# Nanobody variants against a Duganella HPt domain

The target was an HPt domain-containing protein from an unclassified Duganella, possibly one domain of it.

Target sequence: MATPVDPAFHDRLQVLRDKYAASVPERMAAIRDALVLCQGSLIPSHIEQLHHALHSVAGSAGSFGLAPLGDEARRIEQMVRGVLEAGAPWFGIEAAIHTLLQWADKDFGAGKIAAHD

Starting nanobody, numbered sequentially like the target: QVQLVESGGGLVQAGGSLRLSCAASGRTLEDRIIGWFRQAPGKEREFVAVVAWILGMTDYAHSVKGRFTISRDNAKNTVYLQMNSLKPEDTAVYYCAVILSIGVSGVTAYWGQGTQVTVSS

Backbone model:
Amino acid sequence: MATPVDPAFHDRLQVLRDKYAASVPERMAAIRDALVLCQGSLIPSHIEQLHHALHSVAGSAGSFGLAPLGDEARRIEQMVRGVLEAGAPWFGIEAAIHTLLQWADKDFGAGKIAAHD
Amino acid sequence: QVQLVESGGGLVQAGGSLRLSCAASGRTLEDRIIGWFRQAPGKEREFVAVVAWILGMTDYAHSVKGRFTISRDNAKNTVYLQMNSLKPEDTAVYYCAVILSIGVSGVTAYWGQGTQVTVSS
């Protein structure tokens, strides 16, 4: 159901959207750092850290108008969950993350956050 | 879908305090944008407070800043509004809302049913 919005509330929400977008490089770095840990040693605690970093983006980005980013993070998160919960192979996850990181770097470096997809 | 239930309203004398609760089911509030709004009889619904936990940011309407505080308990999937130094002008039905998306053409939210707060002089 659509929300009745006065101008002051709309402006406050836009500030939040802008701040989230500005935080995306930091969130991508958290994903990259967690992947590096997994590459050094593929143990449950490292995989959980990677899952947590992906889950955070998957659960939040859509609320701030960045659904394509959130959707891709969720797709990779599900692959990682399969490793943790179902014994699925690690295969393909590193490539998916590298693609996500490259994609986000191009788009957020150019200021076109919502255009990627 | 998410369902929101407000509670904690009631009758209180000016200068008193109340704590409102907004309990969610269906979805976690963990990384959502949560707002509190109020509507007095015959008036439009107005903004009271907003929080974006993922950003560590809160904001308040000027009329309540310094008197109201928003907080949460993730284990209970609940957000609180602590209201201190209440004034008769704070009398209203209070609603919580989960902001689902900030879109180009509008804002999508789920709303609770509201809880009445009445502040007597």
């Amino acid at each position: 159901m659509a929300t009745p919005v006065d101008p002051a509330f709309h402006d406050r929400l836009q500030v939040l959207r802008d701040k989230y977008a500005a935080s995306v490089p930091e969130r991508m770095a958290a994903i990259r750092d967690a992947l590096v840990l997994c590459q050094g040693s593929l143990i449950p605690s490292h995989i959980e850290q990677l899952h947590h970093a992906l889950h955070s983006v998957a659960g939040s980005a859509g609320s701030f108008g960045l659904a394509p980013l959130g959707d891709e993070a969720r797709r990779i998160e599900q692959m990682v969950r399969g490793v943790l919960e179902a014994g699925a192979p690690w295969f393909g996850i590193e490539a998916a993350i590298h693609t996500l990181l490259q994609w986000a770097d191009k788009d957020f470096g150019a200021g076109k956050i919502a255009a990627h997809d | 879908q998410v369902q929101l239930v407000e509670s904690g309203g009631g009758l209180v004398q000016a200068g008193g305090s109340l704590r409102l609760s907004c309990a969610a089911s269906g979805r976690t509030l963990e990384d959502r944008i949560i707002g509190w709004f109020r509507q007095a009889p015959g008036k439009e619904r107005e903004f009271v407070a907003v929080v974006a936990w993922i950003l560590g940011m809160t904001d308040y309407a000027h009329s309540v800043k310094g008197r109201f505080t928003i907080s949460r308990d993730n284990a209970k999937n609940t957000v609180y509004l602590q209201m201190n130094s209440l004034k008769p002008e704070d009398t209203a039905v209070y609603y919580c809302a989960v902001i689902l998306s900030i879109g180009v053409s509008g804002v999508t939210a789920y709303w609770g049913q509201g809880t009445q707060v009445t502040v007597s002089s």

All structures and outcomes here were predicted by computer, and none was measured.

## R32P + A52H

The binder's R32, in CDR1, hydrogen-bonded to target S63, while A52, in CDR2, lay against target L16 and F64. The variant ranked far lower than the starting design and could not be placed reliably. Histidine may have crowded the hydrophobic patch, or proline may have distorted CDR1.

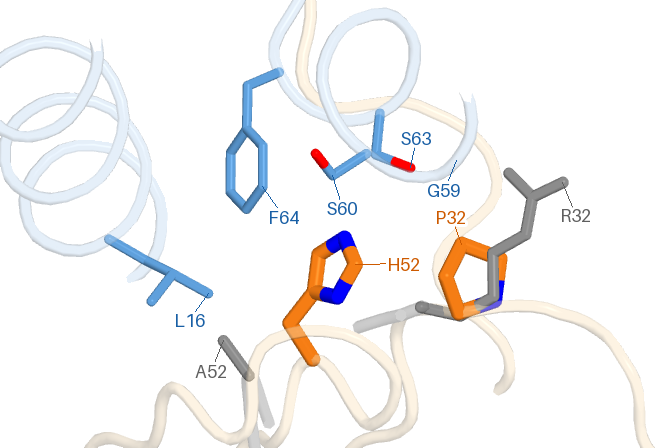
A52H and R32P near target L16, S63 and F64, with old side chains in gray, new ones in orange and target residues in blue. Each close-up shows one of several predicted models, with close polar atoms joined by dashes; a bond that most other predictions lack is treated as absent in the text.

## I34V + S105D + V107T

Neither I34 in CDR1 nor S105 in CDR3 kept a regular contact, but V107 rested on target V5 and L13. The ranking was essentially unchanged, so the starting design remained the running best. T107 added hydrogen bonds to target H10 and the V5 backbone, perhaps only replacing bonds to water.

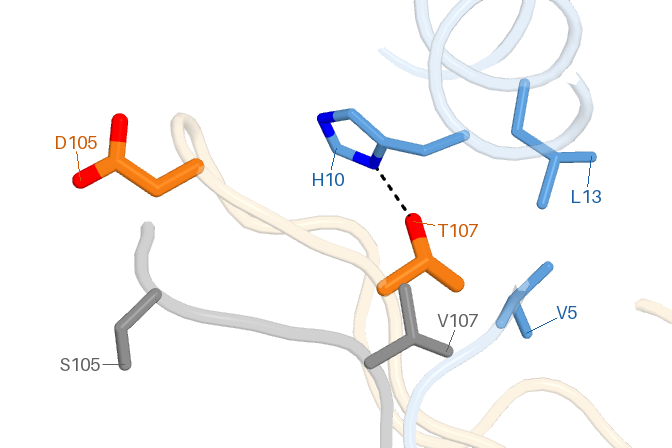
V107T and S105D with target V5, H10 and L13.

## L55Y + S101V + G103N

L55, in CDR2, sat among target L16, K19, Y20 and F64. In CDR3, S101 hydrogen-bonded to the backbone of target G62, and G103 grazed target R17. This combination ranked far lower, with no dependable binding geometry. Tyrosine may have been too bulky for the leucine's site, though the other replacements could have contributed.

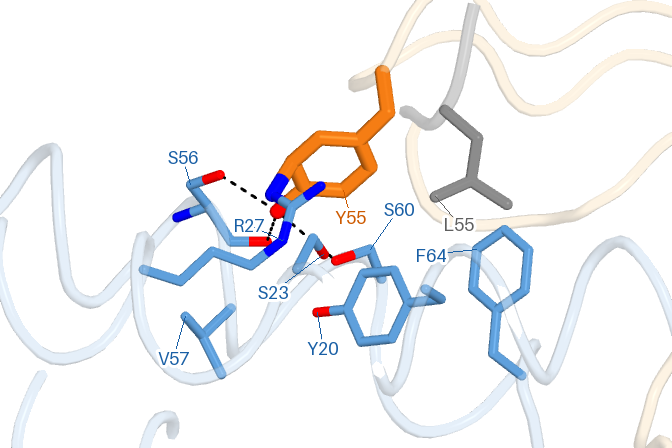
L55Y with target Y20, R27 and F64.

## M57E + S101V

M57, in CDR2, lay along target L16 and K19, and S101 had its bond to target G62. The pair ranked higher and became the running best. E57 kept methionine's contacts and added a salt bridge to K19. V101 met target L13, F64 and G65 and took over a backbone hydrogen bond to target S63 from binder I102. Either charge pairing or hydrophobic burial could explain the gain, and S101V alone was unlikely to have sunk the previous variant.

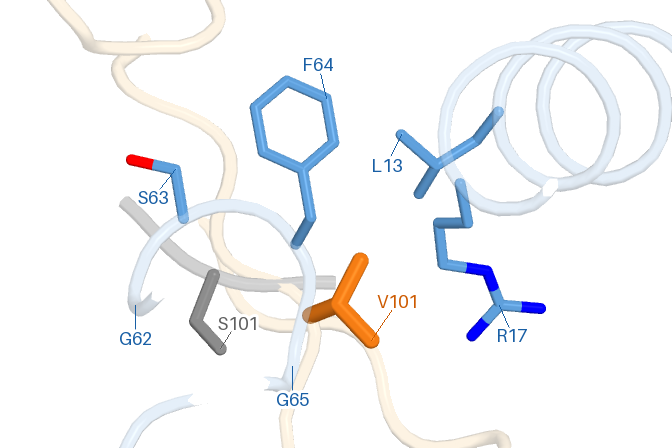
S101V among target L13, S63, F64 and G65.

## I33L + I54L + D59N + V101T

I33, in CDR1, touched target S63 and F64. In CDR2, I54 contacted target Y20, R27, S60 and F64, and D59 formed a salt bridge with target R12. V101 held its new site by L13 and F64. Conservative as the replacements looked, the variant ranked far below the running best and had no trustworthy pose. Reshaping two isoleucines, removing a charge and putting a hydroxyl beside hydrophobic residues could each have been costly.

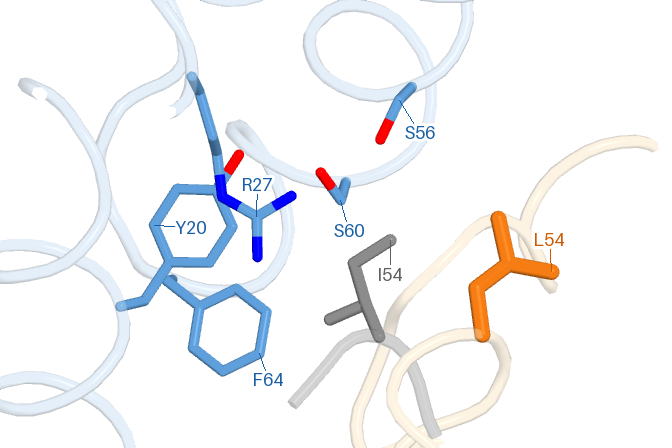
I54L with target Y20, R27, S60 and F64, the variant overlaid on the earlier design's pose.

## A52W + D59E + L100A

A52 faced target L16 and F64, D59 paired with target R12, and L100 in CDR3 leaned on target S63. The variant ranked far lower, and its placement was uncertain. Since glutamate preserves the charge, tryptophan's bulk was the more obvious suspect, but the longer acid and the shortened side chain at 100 were not tested separately.

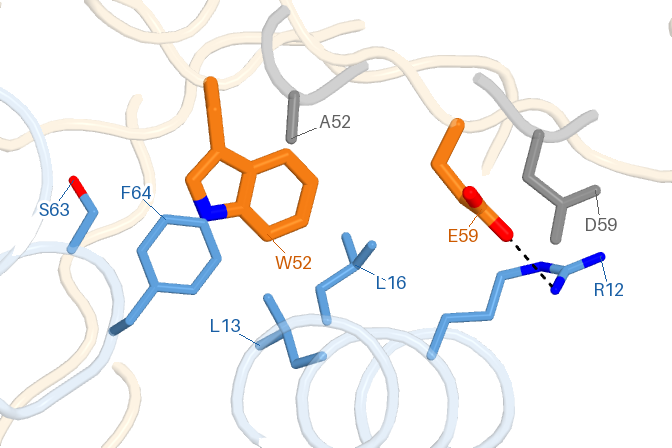
A52W and D59E near target R12, L16 and F64.

## A52Y + L100S + Y110F

A52 and L100 had those same contacts, while Y110 in CDR3 had no lasting one. The result ranked far lower, without a credible pose. Every large ring tried at 52 had now accompanied a steep drop, suggesting little room there, although two of those variants also lost L100.

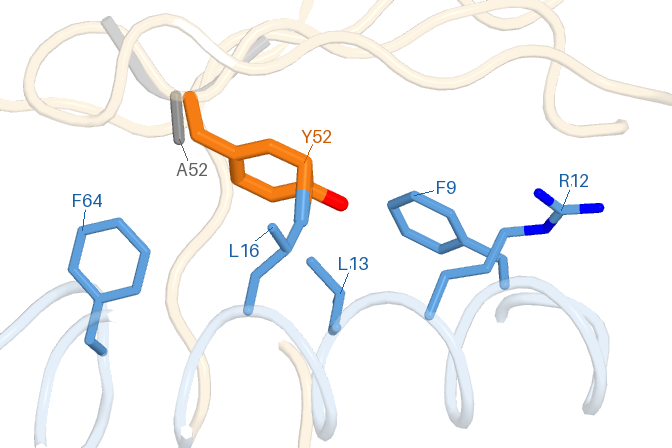
A52Y beside target L13, L16 and F64.

## D31F + G103D + V107S

D31, in CDR1, touched target G59 and S60 and made a backbone hydrogen bond with target S63. G103 skimmed target G65, and V107 rested on target H10 and L13. Ranking higher, this variant took over as the running best. F31 spread across target H55, S56, G59 and S60, where small residues probably leave a flat surface suited to a ring. D103 hydrogen-bonded to target H10 and Q14, and S107 to target V5 and H10, so the credit could not be assigned to one replacement.

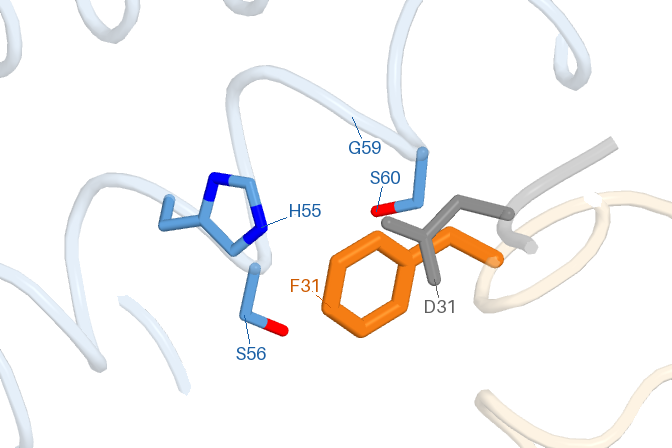
D31F with target H55, S56, G59 and S60.

## G106N + T108V

In CDR3, G106 brushed target H10 and T108 lay against target T3. The variant ranked about level with the running best and was not kept. N106 gained a backbone hydrogen bond with T3, while V108 only grazed target A2 and T3. Contacts near the target's possibly mobile N-terminus seemed to count for little.

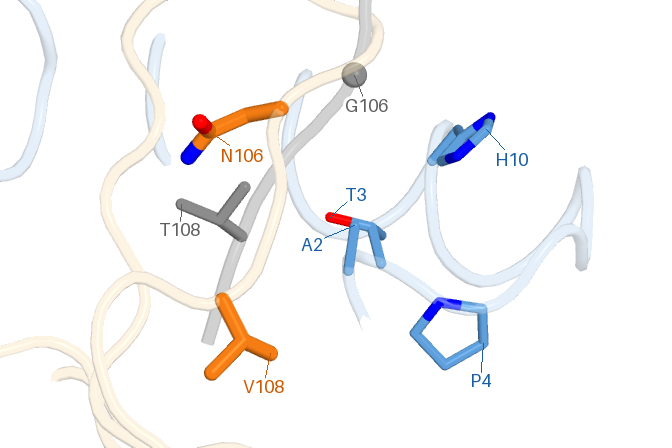
T108V and G106N near target A2, T3 and H10.

## I33L + S105M + G106D + S107D

I33 contacted target F64, S105 and G106 lightly touched target H10, and S107 hydrogen-bonded to target V5 and H10. Together the replacements ranked far lower and left the pose unresolved. Adjacent acids may have disturbed CDR3. This was also the second steep drop involving I33L, hinting that isoleucine's shape mattered beside F64.

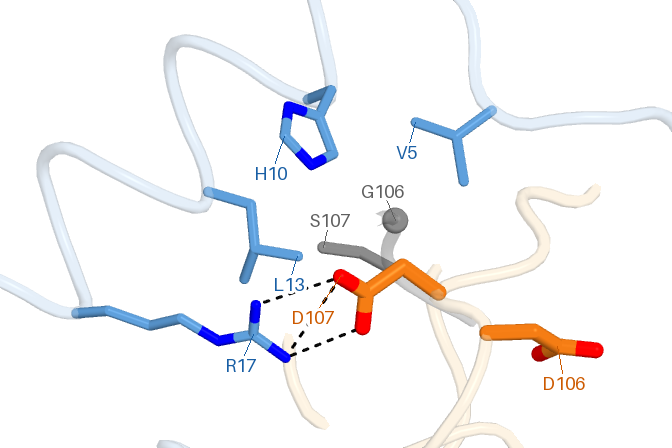
S107D and G106D with target V5, H10, L13 and R17.

## L55E + V101L + D103L + T108Y

L55 filled its site among target L16, K19, Y20 and F64, while V101 by now only skimmed target G62, S63 and G65. D103 bonded to target H10 and Q14, and T108 touched target T3. The variant fell far lower in the ranking. E55 gave up the leucine's contacts and merely grazed target R27, and binder I54 lost its hydrogen bond to that arginine. L101 stayed peripheral, L103 kept only the Q14 bond, and Y108 met target P4. Vacating the hydrophobic site at 55 was the likeliest cause.

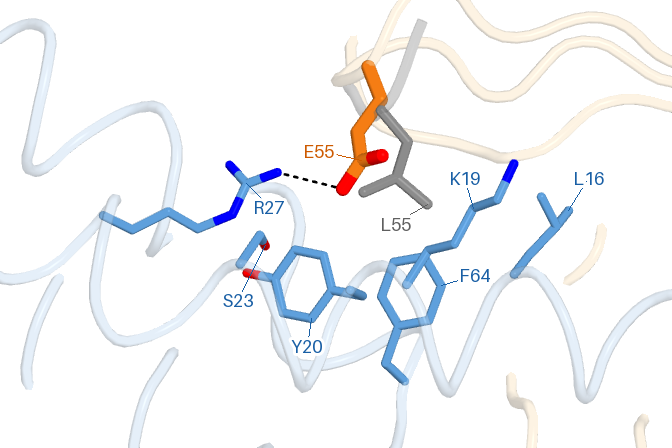
L55E with target L16, K19, Y20, R27 and F64.

## R32L + V101L + D103T + V104N

R32 hydrogen-bonded to target S63, and V101 remained at the margin near it. D103 had backbone hydrogen bonds with target H10 and Q14, as did V104 with H10. This set ranked higher and was carried forward as the running best. L101 settled against target L13, R17 and F64, with backbone-to-backbone bonds to target S63 and G65. L32 and T103 made only glancing contact, and N104 none that persisted. Seating the leucine probably helped, but V101L had not achieved this in the previous variant, so it apparently depended on the surrounding residues.

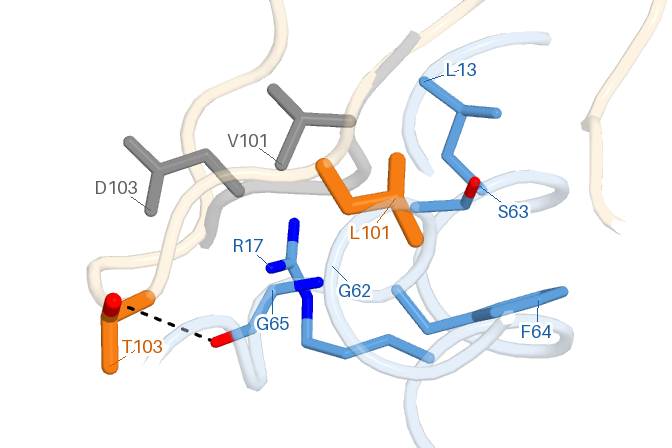
V101L and D103T with target L13, R17, S63, F64 and G65.

## F31V + L32I + T103S

F31 covered target H55, S56, G59 and S60 and had a backbone hydrogen bond with target S63. L32 grazed S63, and T103 grazed target R17 and G65. The variant ranked lower. V31 lost steady contact, I32 moved onto target S60, S63 and F64, and S103 remained marginal. The shifted CDR1 apparently could not make up for the missing ring.

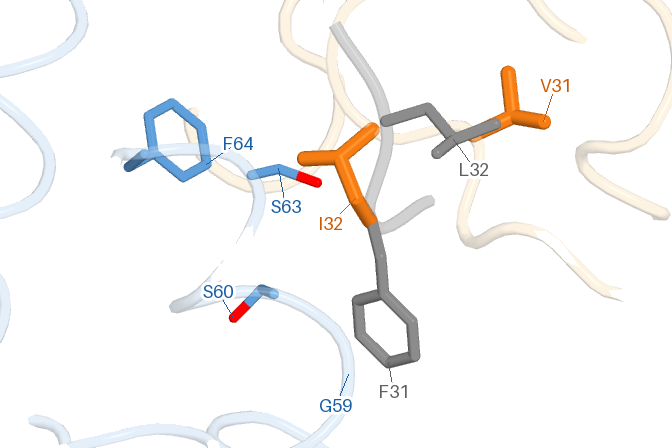
F31V and L32I near target G59, S60, S63 and F64, the old binder overlaid on the new pose.

## F31D + T108V

F31 lay over the target's H55 to S60 stretch, and T108 now hydrogen-bonded to the backbone of target M1. This pair ranked below the running best. D31 retained only target G59 and the S63 bond, while V108 disengaged. Because T108V had appeared in a neutral variant earlier, albeit with different contacts, losing phenylalanine was the more probable cause.

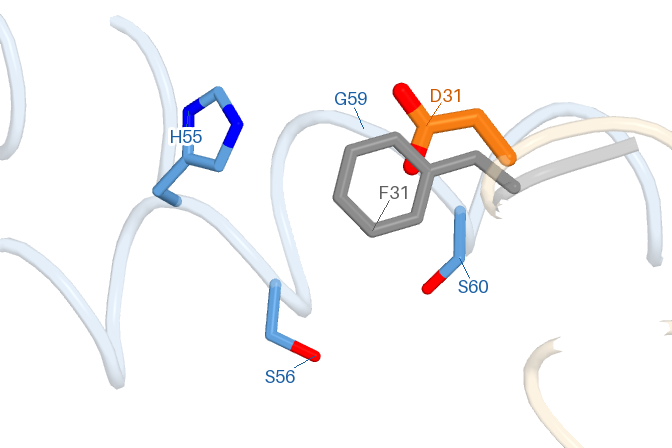
F31D with target H55, S56, G59 and S60.

## F31L + A109P

F31 had the same footprint, and A109 in CDR3 shared a backbone hydrogen bond with target M1. A lower ranking followed. L31 reached target H55 and G59 but missed S56 and S60, suggesting that a smaller hydrophobic group covered too little. P109, which has no backbone NH, also lost the M1 bond.

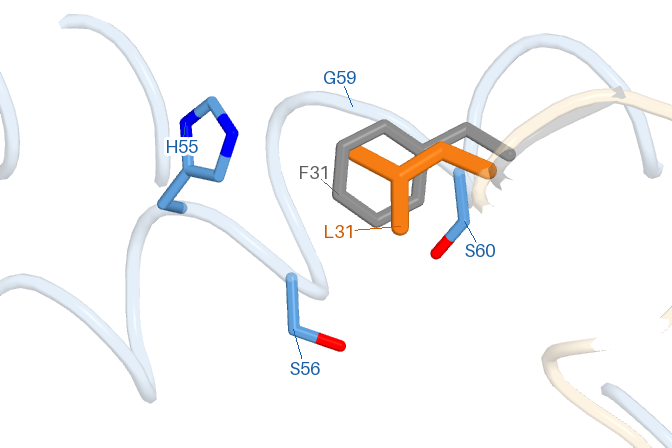
F31L against target H55, S56, G59 and S60.

## A52I + T103I + S107D

A52 touched target L16 and F64, T103 skimmed target R17 and G65, and S107 hydrogen-bonded to target T3. The variant ranked far lower. I52 and I103 kept their predecessors' partners, and D107 contacted target T3, H10 and L13, so the local contacts did not explain the drop. Crowding at 52 or an acid near L13 would each fit the earlier results.

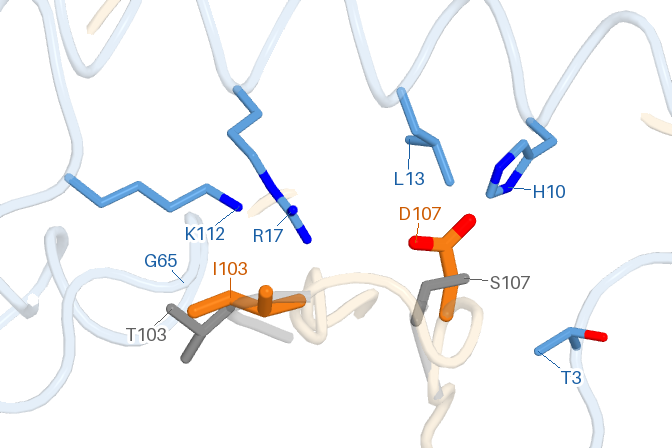
S107D and T103I with target T3, H10, L13 and R17.

## F31N + L55W + G106E

F31 spanned target H55 to S60, L55 sat among target L16, K19, Y20 and F64, and G106 had a backbone hydrogen bond with target R17. These replacements ranked far lower than the running best. N31 touched only target G59 and S60, and E106 lost the R17 bond. W55 kept the leucine's partners, but binder A52, I54 and E57 each lost contact with part of their sites, as if the larger ring had pushed CDR2 outward.

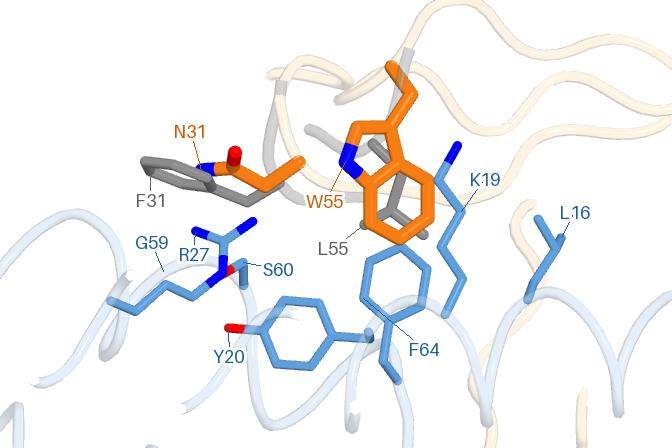
L55W and F31N with target L16, K19, Y20, S60 and F64.

## D59F + L101F

D59 formed the salt bridge with target R12, and L101 nestled against target L13, R17 and F64. The variant ranked lower. F59 lay on target R12 and L16 without any charge pairing. F101 withdrew to graze target G62 and S63, leaving binder I102 to take over L13 and R17. The lost salt bridge and an oversized ring at 101 were both plausible causes.

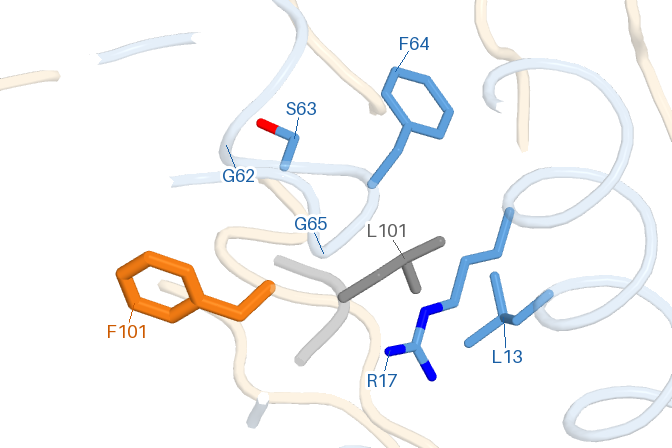
L101F near target L13, R17, G62, S63 and F64.

## The overall best design

The best design came from the R32L + V101L + D103T + V104N variant. It ranked far higher than the start and had a confidently predicted interface. Its accumulated replacements were D31F + R32L + M57E + S101L + G103T + V104N + V107S.

Final sequence: QVQLVESGGGLVQAGGSLRLSCAASGRTLEFLIIGWFRQAPGKEREFVAVVAWILGETDYAHSVKGRFTISRDNAKNTVYLQMNSLKPEDTAVYYCAVILLITNSGSTAYWGQGTQVTVSS

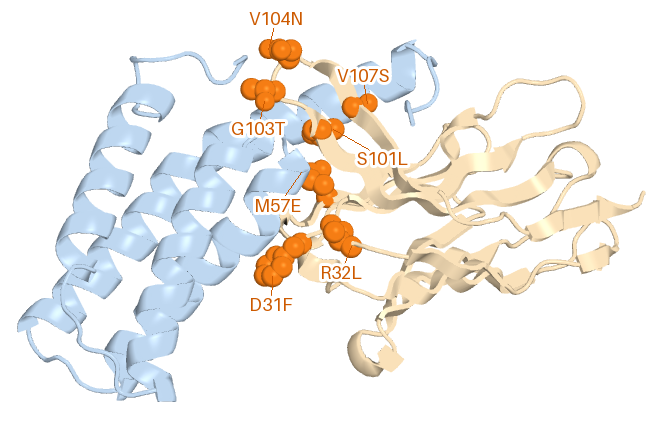
The final complex, with the target in pale blue, the binder in pale orange and side chains that differ from the start as orange spheres.

## What this target wants from a binder

The predictions favored close-fitting hydrophobic side chains around target L13, L16, Y20 and F64, supplied by binder I33, A52, I54, L55 and L101. Target F9 was covered by binder I99 and framework residues F37 and F47. At binder position 31, phenylalanine suited the surface from target H55 to S60, and variants exchanging it for something smaller all ranked lower.

Beside this core, the predictions favored acids facing the target's basic residues: binder E57 for K19 and D59 for R12. Backbone hydrogen bonds from binder L101 to target S63 and G65 appeared to anchor CDR3, whereas extra bonds near the target's N-terminus brought no clear gain.

Since no replacement was tested alone, the warnings remain inferences. The predictions argued against anything larger than alanine at binder position 52, an aromatic or acidic residue at 55, leucine at 33, phenylalanine at 101, aspartate at 107, and giving up D59.